Biochemist: How does a small protein grip a surface where greasy side chains and aromatic rings lie among lysines, arginines and exposed backbone? That is the problem at this site on dihydrofolate reductase from Oxalobacteraceae.

The target sequence: MVTGMGNGVSHQVLAEGSVSSEPTPRLTLVVAIDAQRGIGVDNQLPWHLPEDLAHFKRVTLGKPIVMGRKTFDSIGRPLPKRRNIVVTRNPDWTHDGVEVAGSLQAAIELLAGEPASIIGGAQIFTESMALADCMIVTEIDHVFRCDTFFPPIDPALWQETAREVHHSEANGYGYAFVTYTRRKA

The starting 92-residue minibinder: MEFDLSKFSEEEQRNILYVAYLALKAAKKELEESKEDLSEIFSKYFKDYTLEGINVFYENGEPKYVGFIIIDKDGEKIEGYLSVDQIFELLF

The two are predicted to dock like this:
């Protein structure tokens, strides 16, 4: 039994047994990764790829975004035109323009069924991958020095359903915007 | 005086805003060497332009504006300020 059902239950990371009449909101992970699934170094992106920021904006605009506190600190302020939900275990942490949740499950409850994008960091990606319906992944065809990584994308659980291939002339490497959809059990 | 983004294509505007955002991040970390890195990043995205100057301006200890001086292919200066609100609204 899989609990893509995070509802305060049982994990596993995932199993069981609770019956809920309210559907889990559609959750999409939005991330850029290098050729070894690196996502960061020293709490920063290892690349300069403004084309990916434009893609990120297109994908997330108008929908809630959910992130860990370190990711919020890296961005520096709430992103406009979206509900900004920050997950932190520090009950005293606040920021103007941000909704705060004590856990990923609490953030899902705040969403109240609204579809949302999960935008990092590594801990939140790891926790949310079991719950998500979709991942929109920028795959950068280059290896950077990274200290932080995205979880493996298991092809038994995730099907690639779209790929848009690009090349960055400024950087000299290729990248692709890739959509993964959760396979039905 | 507001930096006139309308002189640039959508892609160019995004790249200018990105360099402005990097300046904000560098200012938060007090990195003098970041200014040299910004010029190199800018030149990757703007072959016919030169970043002559970029500075972050503060109000009440908070970053509020990024000021730019860019030299175009004809040697003319394009200069002005982008507010932090503008940078985030347009880039993100």
């Amino acid at each position: 039994m899989v609990t893509g059902m995070g509802n305060g239950v049982s994990h596993q990371v995932l199993a069981e047994g609770s019956v809920s009449s309210e559907p889990t909101p559609r959750l999409t992970l939005v991330v850029a990764i290098d050729a070894q699934r690196g996502i960061g170094v020293d709490n920063q992106l290892p690349w300069h790829l403004p084309e990916d920021l434009a893609h990120f904006k297109r994908v997330t605009l108008g929908k809630p975004i959910v992130m860990g506190r370190k990711t919020f600190d890296s961005i520096g302020r709430p992103l406009p035109k979206r509900r900004n939900i920050v997950v932190t275990r520090n009950p005293d942490w606040t920021h103007d323009g941000v909704e705060v949740a004590g856990s990923l499950q609490a953030a899902i409850e705040l969403l109240a069924g609204e579809p949302a994008s999960i935008i990092g960091g590594a801990q939140i990606f790891t926790e949310s991958m079991a719950l998500a319906d979709c991942m929109i992944v920028t795959e950068i065809d280059h290896v950077f020095r990274c200290d932080t990584f995205f979880p493996p994308i298991d092809p038994a659980l995730w099907q690639e359903t779209a790929r848009e291939v690009h090349h960055s002339e400024a950087n000299g490497y290729g990248y692709a915007f890739v959509t993964y959809t959760r396979r039905k059990a | 005086m507001e930096f006139d983004l309308s002189k640039f294509s959508e892609e160019e505007q995004r790249n200018i805003l990105y360099v402005a955002y990097l300046a904000l991040k560098a200012a938060k970390k007090e990195l003098e060497e970041s200014k040299e890195d910004l010029s190199e990043i800018f030149s990757k995205y703007f072959k016919d332009y030169t970043l002559e100057g970029i500075n972050v301006f503060y109000e009440n200890g908070e970053p509020k504006y990024v000021g730019f001086i860019i030299i175009d292919k004809d040697g003319e200066k394009i200069e002005g300020y982008l507010s932090v609100d503008q940078i985030f609204e347009l880039l993100f």

Structural biologist: It has to cover the nonpolar patches while giving polar groups partners to replace water. All structures and binding effects here are computational predictions, not measurements.

Biochemist: I need a binder at least as good as the running best, currently the start. Does I41→N, E89→Y, L90→Y clear that bar?

Structural biologist: No, it is predicted to fall short. In binder helix 3, Y89 still rests against target K81 but lacks glutamate's salt bridge to it, and the backbone hydrogen bond to target K57 goes too. That may be the cost, since positions 41 and 90 keep their contacts.

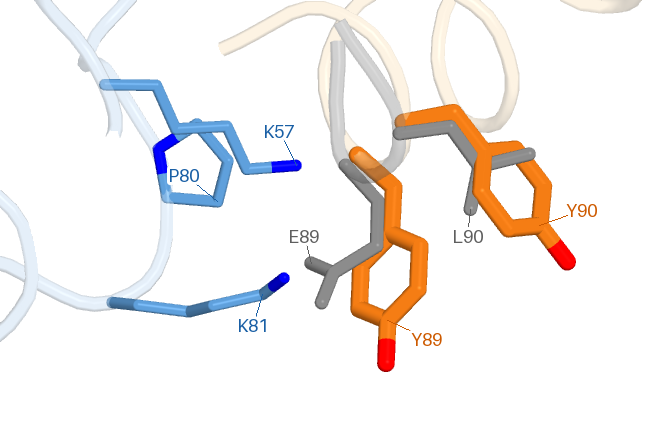
Binder E89→Y and L90→Y near target K57, P80 and K81, with old side chains gray, new ones orange and target residues blue. The close-ups each come from a single predicted structure, whose polar contacts are dashed; the description keeps to bonds found in a majority of the models.

Biochemist: Would swapping to Y18→Q, E89→Y, L90→I improve our hit?

Structural biologist: No, a large predicted setback. Y18, in binder helix 1, hydrogen-bonds to target H48 and lies against H48, P50 and L53. Glutamine keeps only P50, probably for want of a broad ring. The salt bridge from position 89 is also missing.

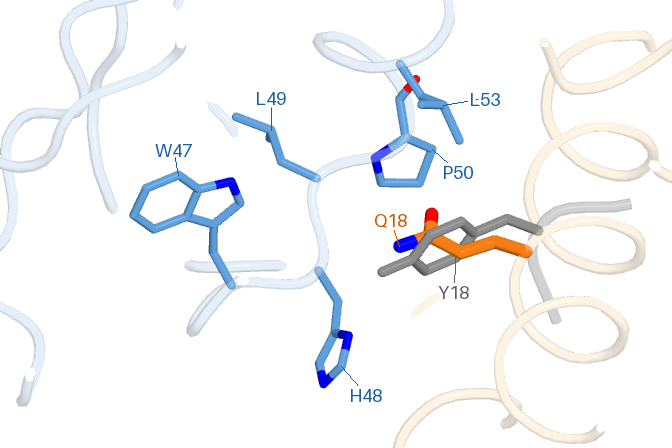
Binder Y18→Q beside target H48, P50 and L53.

Biochemist: Does Y18→E with F88→L sacrifice binding strength?

Structural biologist: Yes, a great deal of predicted strength. E18 reaches the backbone of target L49 but gives up L53 and the hydrogen bond to H48. In helix 3, L88 keeps target R77 but loses L79. Both changes plausibly leave nonpolar surface uncovered.

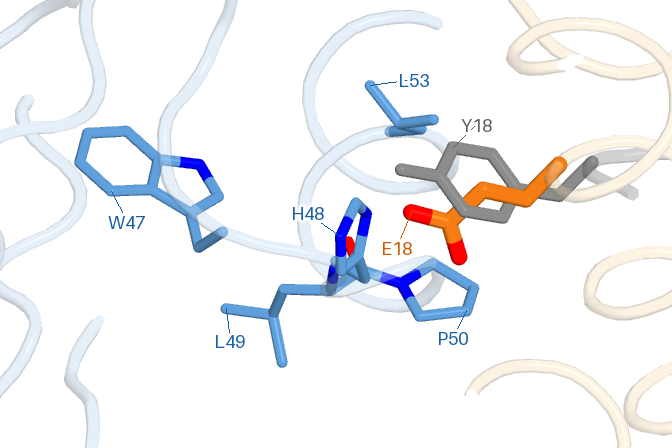
Binder Y18→E beside target H48, L49, P50 and L53.

Biochemist: In what direction, if any, would Y18→Q, K28→G, L91→E move binding?

Structural biologist: Sharply downward, by prediction. Q18 again misses target L53 and the hydrogen bond to H48. E91 still meets L53, but a charged group is a poor partner for leucine. G28 removes only a glancing contact.

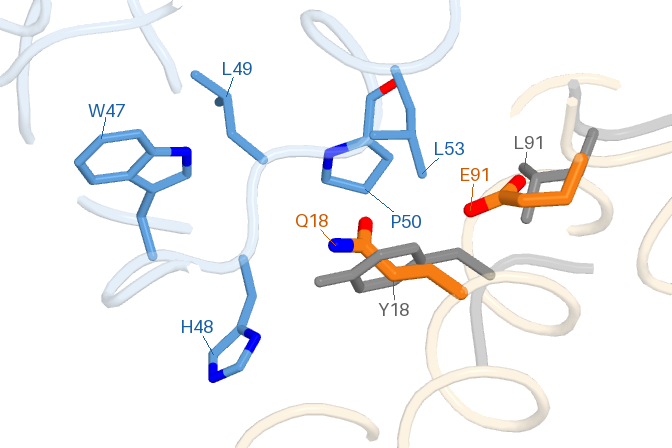
Binder Y18→Q and L91→E with target H48, P50 and L53.

Biochemist: Does R14→E, K77→E, V84→T meet the bar?

Structural biologist: No, it is expected to fall below it. R14, in binder helix 1, lies along target P50 and E51, whereas E14 only grazes P50 and A54. Repulsion from E51 may contribute. Binder position 77 makes no steady contact, and T84 keeps valine's contact with target R77.

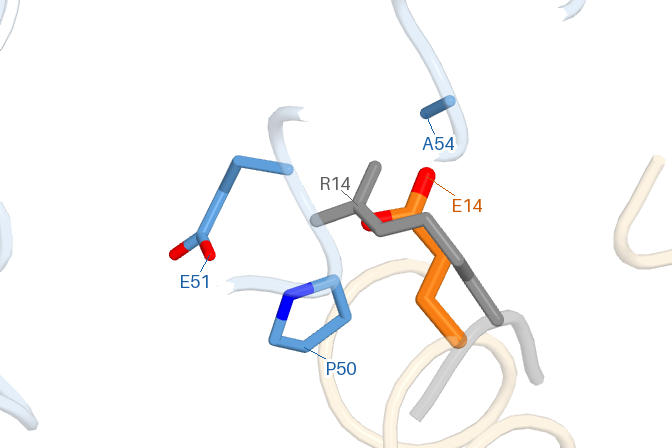
Binder R14→E near target P50, E51 and A54.

Biochemist: Would Y18→V with E89→K be an improvement?

Structural biologist: No, the model gives a severe setback. Of tyrosine's partners, the short valine reaches only target P50. K89 replaces the salt bridge to target K81 with a like charge. Either could hurt.

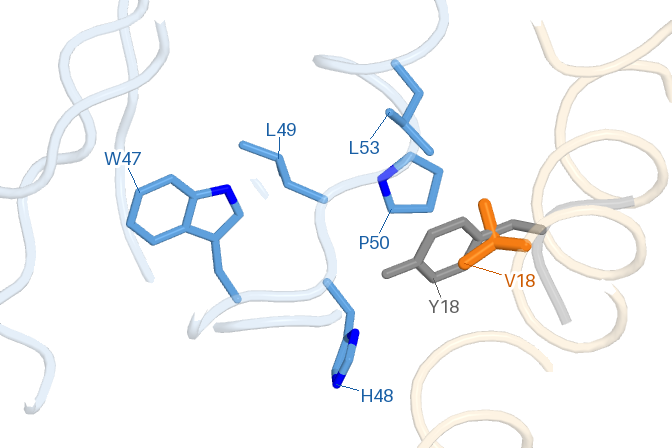
Binder Y18→V beside target H48, P50 and L53.

Biochemist: Do R14→H, N15→S, Y18→D cost strength?

Structural biologist: Yes, predicted strength drops. D18 hardly reaches tyrosine's partners, H14 shifts to target A54, and S15 loses a faint contact. Binder Y21 gains hydrogen bonds to the backbone of target S74 and I75, but the contacts don't clearly explain why this loss is milder than with other replacements of Y18.

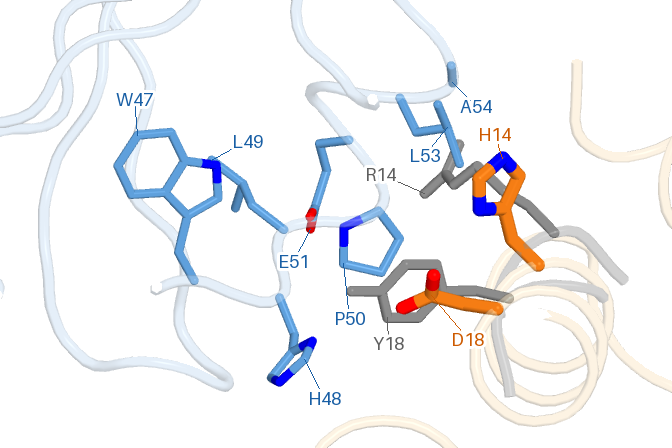
Binder Y18→D and R14→H with target H48, P50, E51, L53 and A54.

Biochemist: Which way would V84→T with F88→Y move binding?

Structural biologist: Upward in the prediction, making this the running best. Both sit in binder helix 3 and stay against target R77. Y88 trades contact with target L79 for I75 and hydrogen-bonds to the I75 backbone, while T84 adds a backbone hydrogen bond to R77. Tyrosine's hydroxyl seems suited to this exposed backbone, though neither change is isolated.

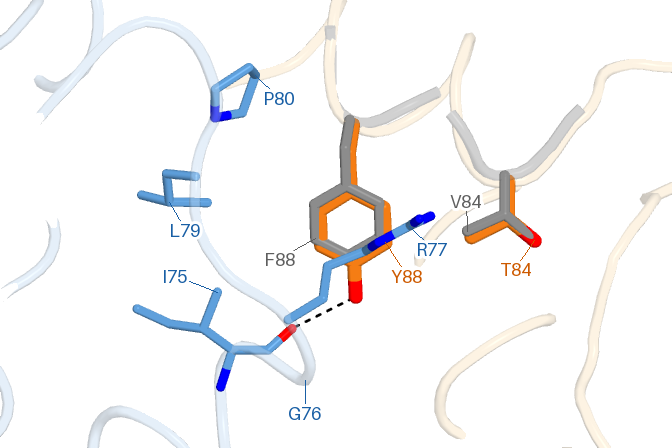
Binder F88→Y and V84→T near target I75, R77 and L79.

Biochemist: With those carried forward, does L22→M, E30→I, L91→P clear the bar?

Structural biologist: No, it is computed to fall far short. I30, in a binder loop, gains contacts with target Q44 and S74, but M22 slips from target H48 and P91 from L53. Proline may distort helix 3, which would fit binder Y88 losing its hold on target I75.

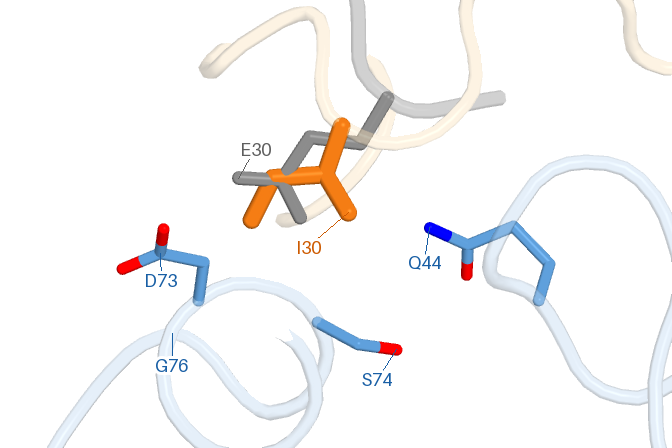
Binder E30→I near target Q44 and S74.

Biochemist: Would swapping to R14→Q with E89→D help?

Structural biologist: No, a predicted setback. Q14 leaves target E51 for A54 and hydrogen-bonds to the P50 backbone. D89 keeps the salt bridge to target K81, while binder Y88 loses some contact with target I75. These modest shifts offer no clear cause.

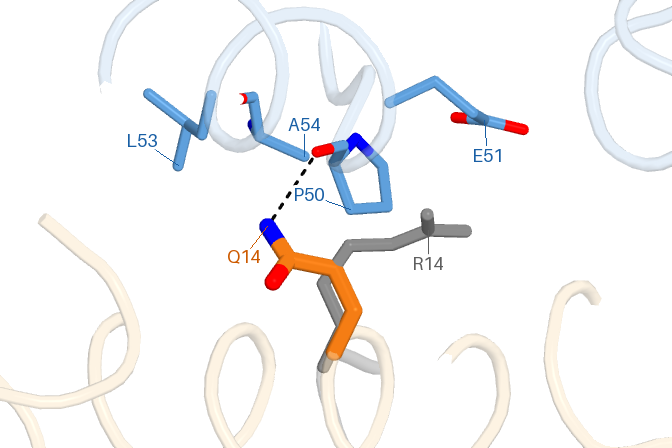
Binder R14→Q near target P50, E51 and A54.

Biochemist: Do N15→F, Y45→N, Y88→E sacrifice strength?

Structural biologist: Yes, heavily, in the model. Y45, in binder helix 2, covers target P50 and A170 and hydrogen-bonds to N171 and the H48 backbone. Asparagine retains only A170. E88 forms a salt bridge with target R77 but abandons I75. Apparently neither that bridge nor F15's contact with target P50 repays the lost rings.

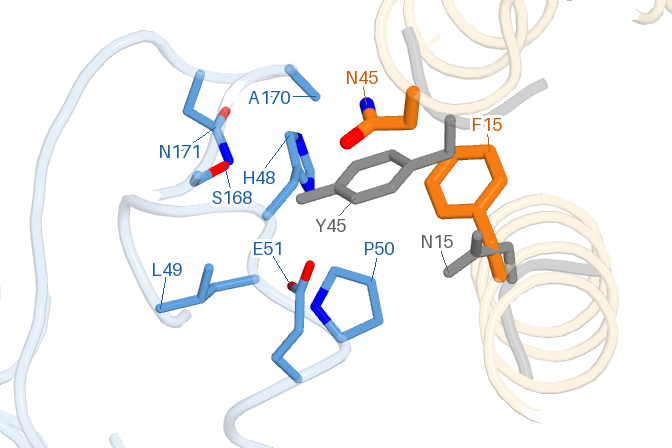
Binder Y45→N and N15→F near target H48, P50, A170 and N171.

Biochemist: Where would L22→M, E33→K, L90→F take binding?

Structural biologist: Steeply downward, as computed. M22 still touches target H48, F90 keeps the backbone bond to target K57, and K33 loses only a faint contact. Elsewhere, binder L91 leaves target L53 and binder K25 loses its bond to target Q44. The contacts don't readily explain so large a fall.

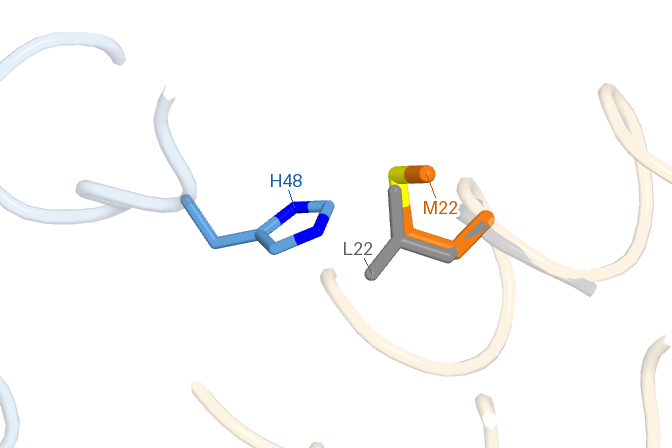
Binder L22→M beside target H48.

Biochemist: Is K28→R, L31→N, Y45→W at least as good as the running best?

Structural biologist: Yes, it is predicted to surpass it, and takes its place. W45 gives up tyrosine's hydrogen bonds but spreads over target H48, P50 and A170, suggesting that coverage matters more here. R28 settles against target G76, N31 loosens from target Q44, and binder E36 gains a hydrogen bond to target H48. The credit can't be divided.

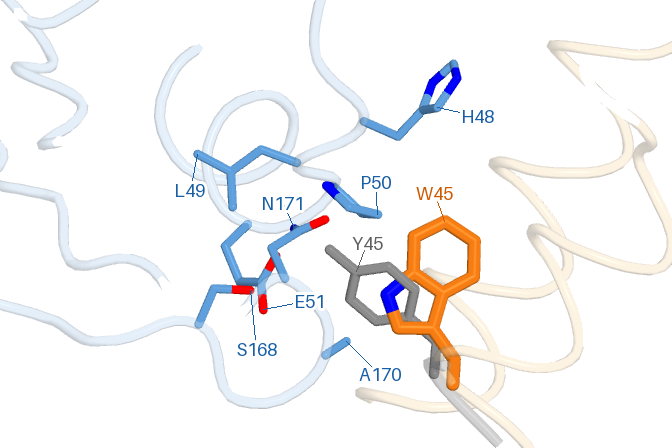
Binder Y45→W near target H48, P50 and A170.

Biochemist: Building on that, would R14→L, K44→I, Y49→M improve our hit?

Structural biologist: No, the prediction is a lateral move. L14 keeps target P50 and exchanges E51 for A54, and I44 meets target H48 and A170. Binder L22 and E36 lose interactions with H48, perhaps offsetting that gain. Binder position 49 stays off the interface.

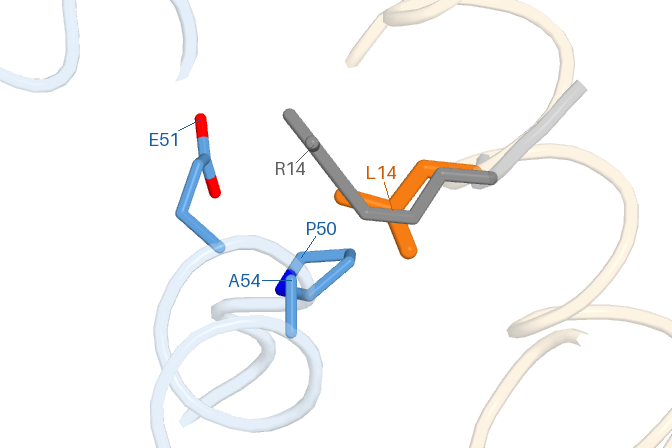
Binder R14→L near target P50, E51 and A54.

Biochemist: Do N15→Q, L22→E, L90→G give up strength?

Structural biologist: No, predicted strength is about preserved, and the running best stays. Q15 skims target P50 as asparagine does, and E22 still lies against target H48. G90 loses the backbone bond to target K57, while new bonds elsewhere, including binder R28 to the backbone of target S74, may compensate.

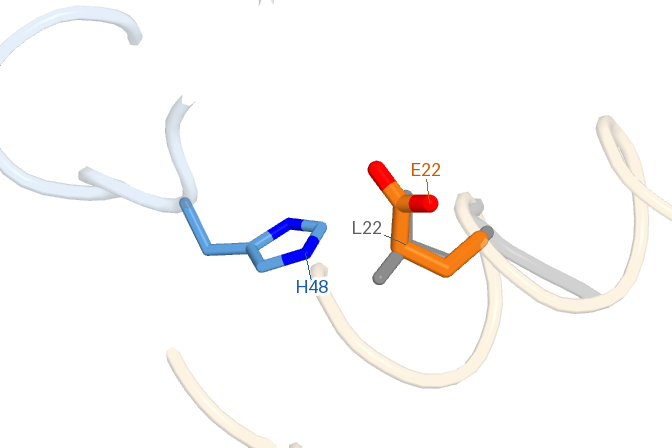
Binder L22→E beside target H48.

Biochemist: In what direction, if any, would R14→L with N55→D move binding?

Structural biologist: It is expected to stay put. L14 again rests on target P50 and A54, and position 55, in a binder strand, has no steady contact. Arginine's charge therefore seems dispensable when a nonpolar chain covers the proline.

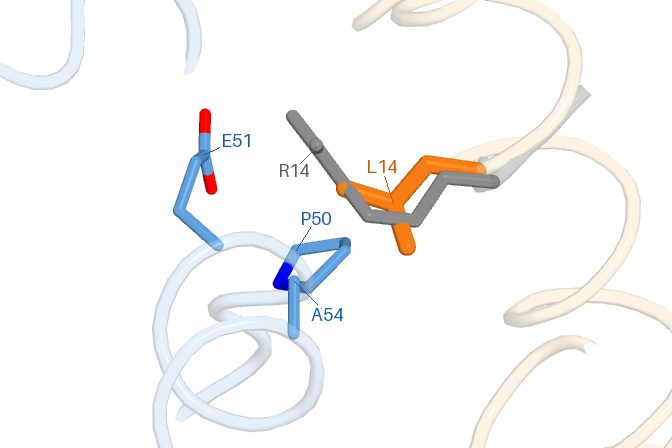
Binder R14→L alongside target P50, E51 and A54.

Biochemist: Which candidate is best overall?

Structural biologist: The one combining K28→R, L31→N, Y45→W, V84→T and F88→Y. It is predicted to bind better than the start, with a confidently modelled interface.

Its sequence: MEFDLSKFSEEEQRNILYVAYLALKAARKENEESKEDLSEIFSKWFKDYTLEGINVFYENGEPKYVGFIIIDKDGEKIEGYLSTDQIYELLF

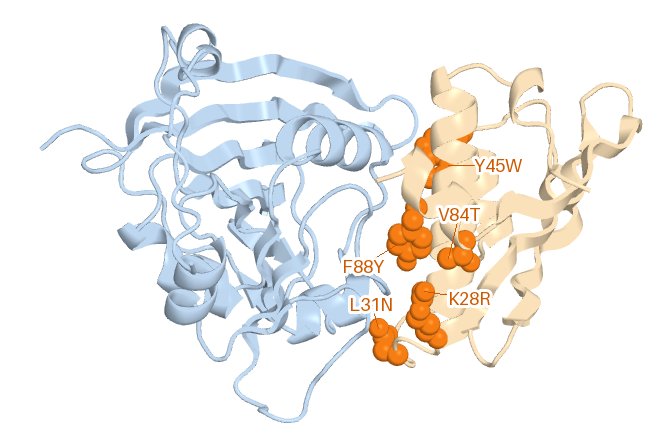
The final complex, with the target pale blue, the binder pale orange and side chains that differ from the start as orange spheres.

Biochemist: So what does this target want from a binder?

Structural biologist: The predictions favor aromatic rings at three binder positions: tyrosine at 18 over target H48, P50 and L53, tryptophan at 45 over H48, P50 and A170, and tyrosine at 88 against target R77 and the I75 backbone. Binder F92, never varied, covers target L53, F56 and L79. Around these, the best design has T84 and D85 at target R77, E89 paired with target K81, and R28 at target G76. Binder position 14 accepts arginine or leucine, and 22 leucine or glutamate.

Since changes come in groups, the cautions are inferences. The predictions argue against giving up those rings for smaller or charged side chains, removing the acid at 89, putting proline or glutamate in place of L91, or placing methionine at 22 or an aromatic residue at 90.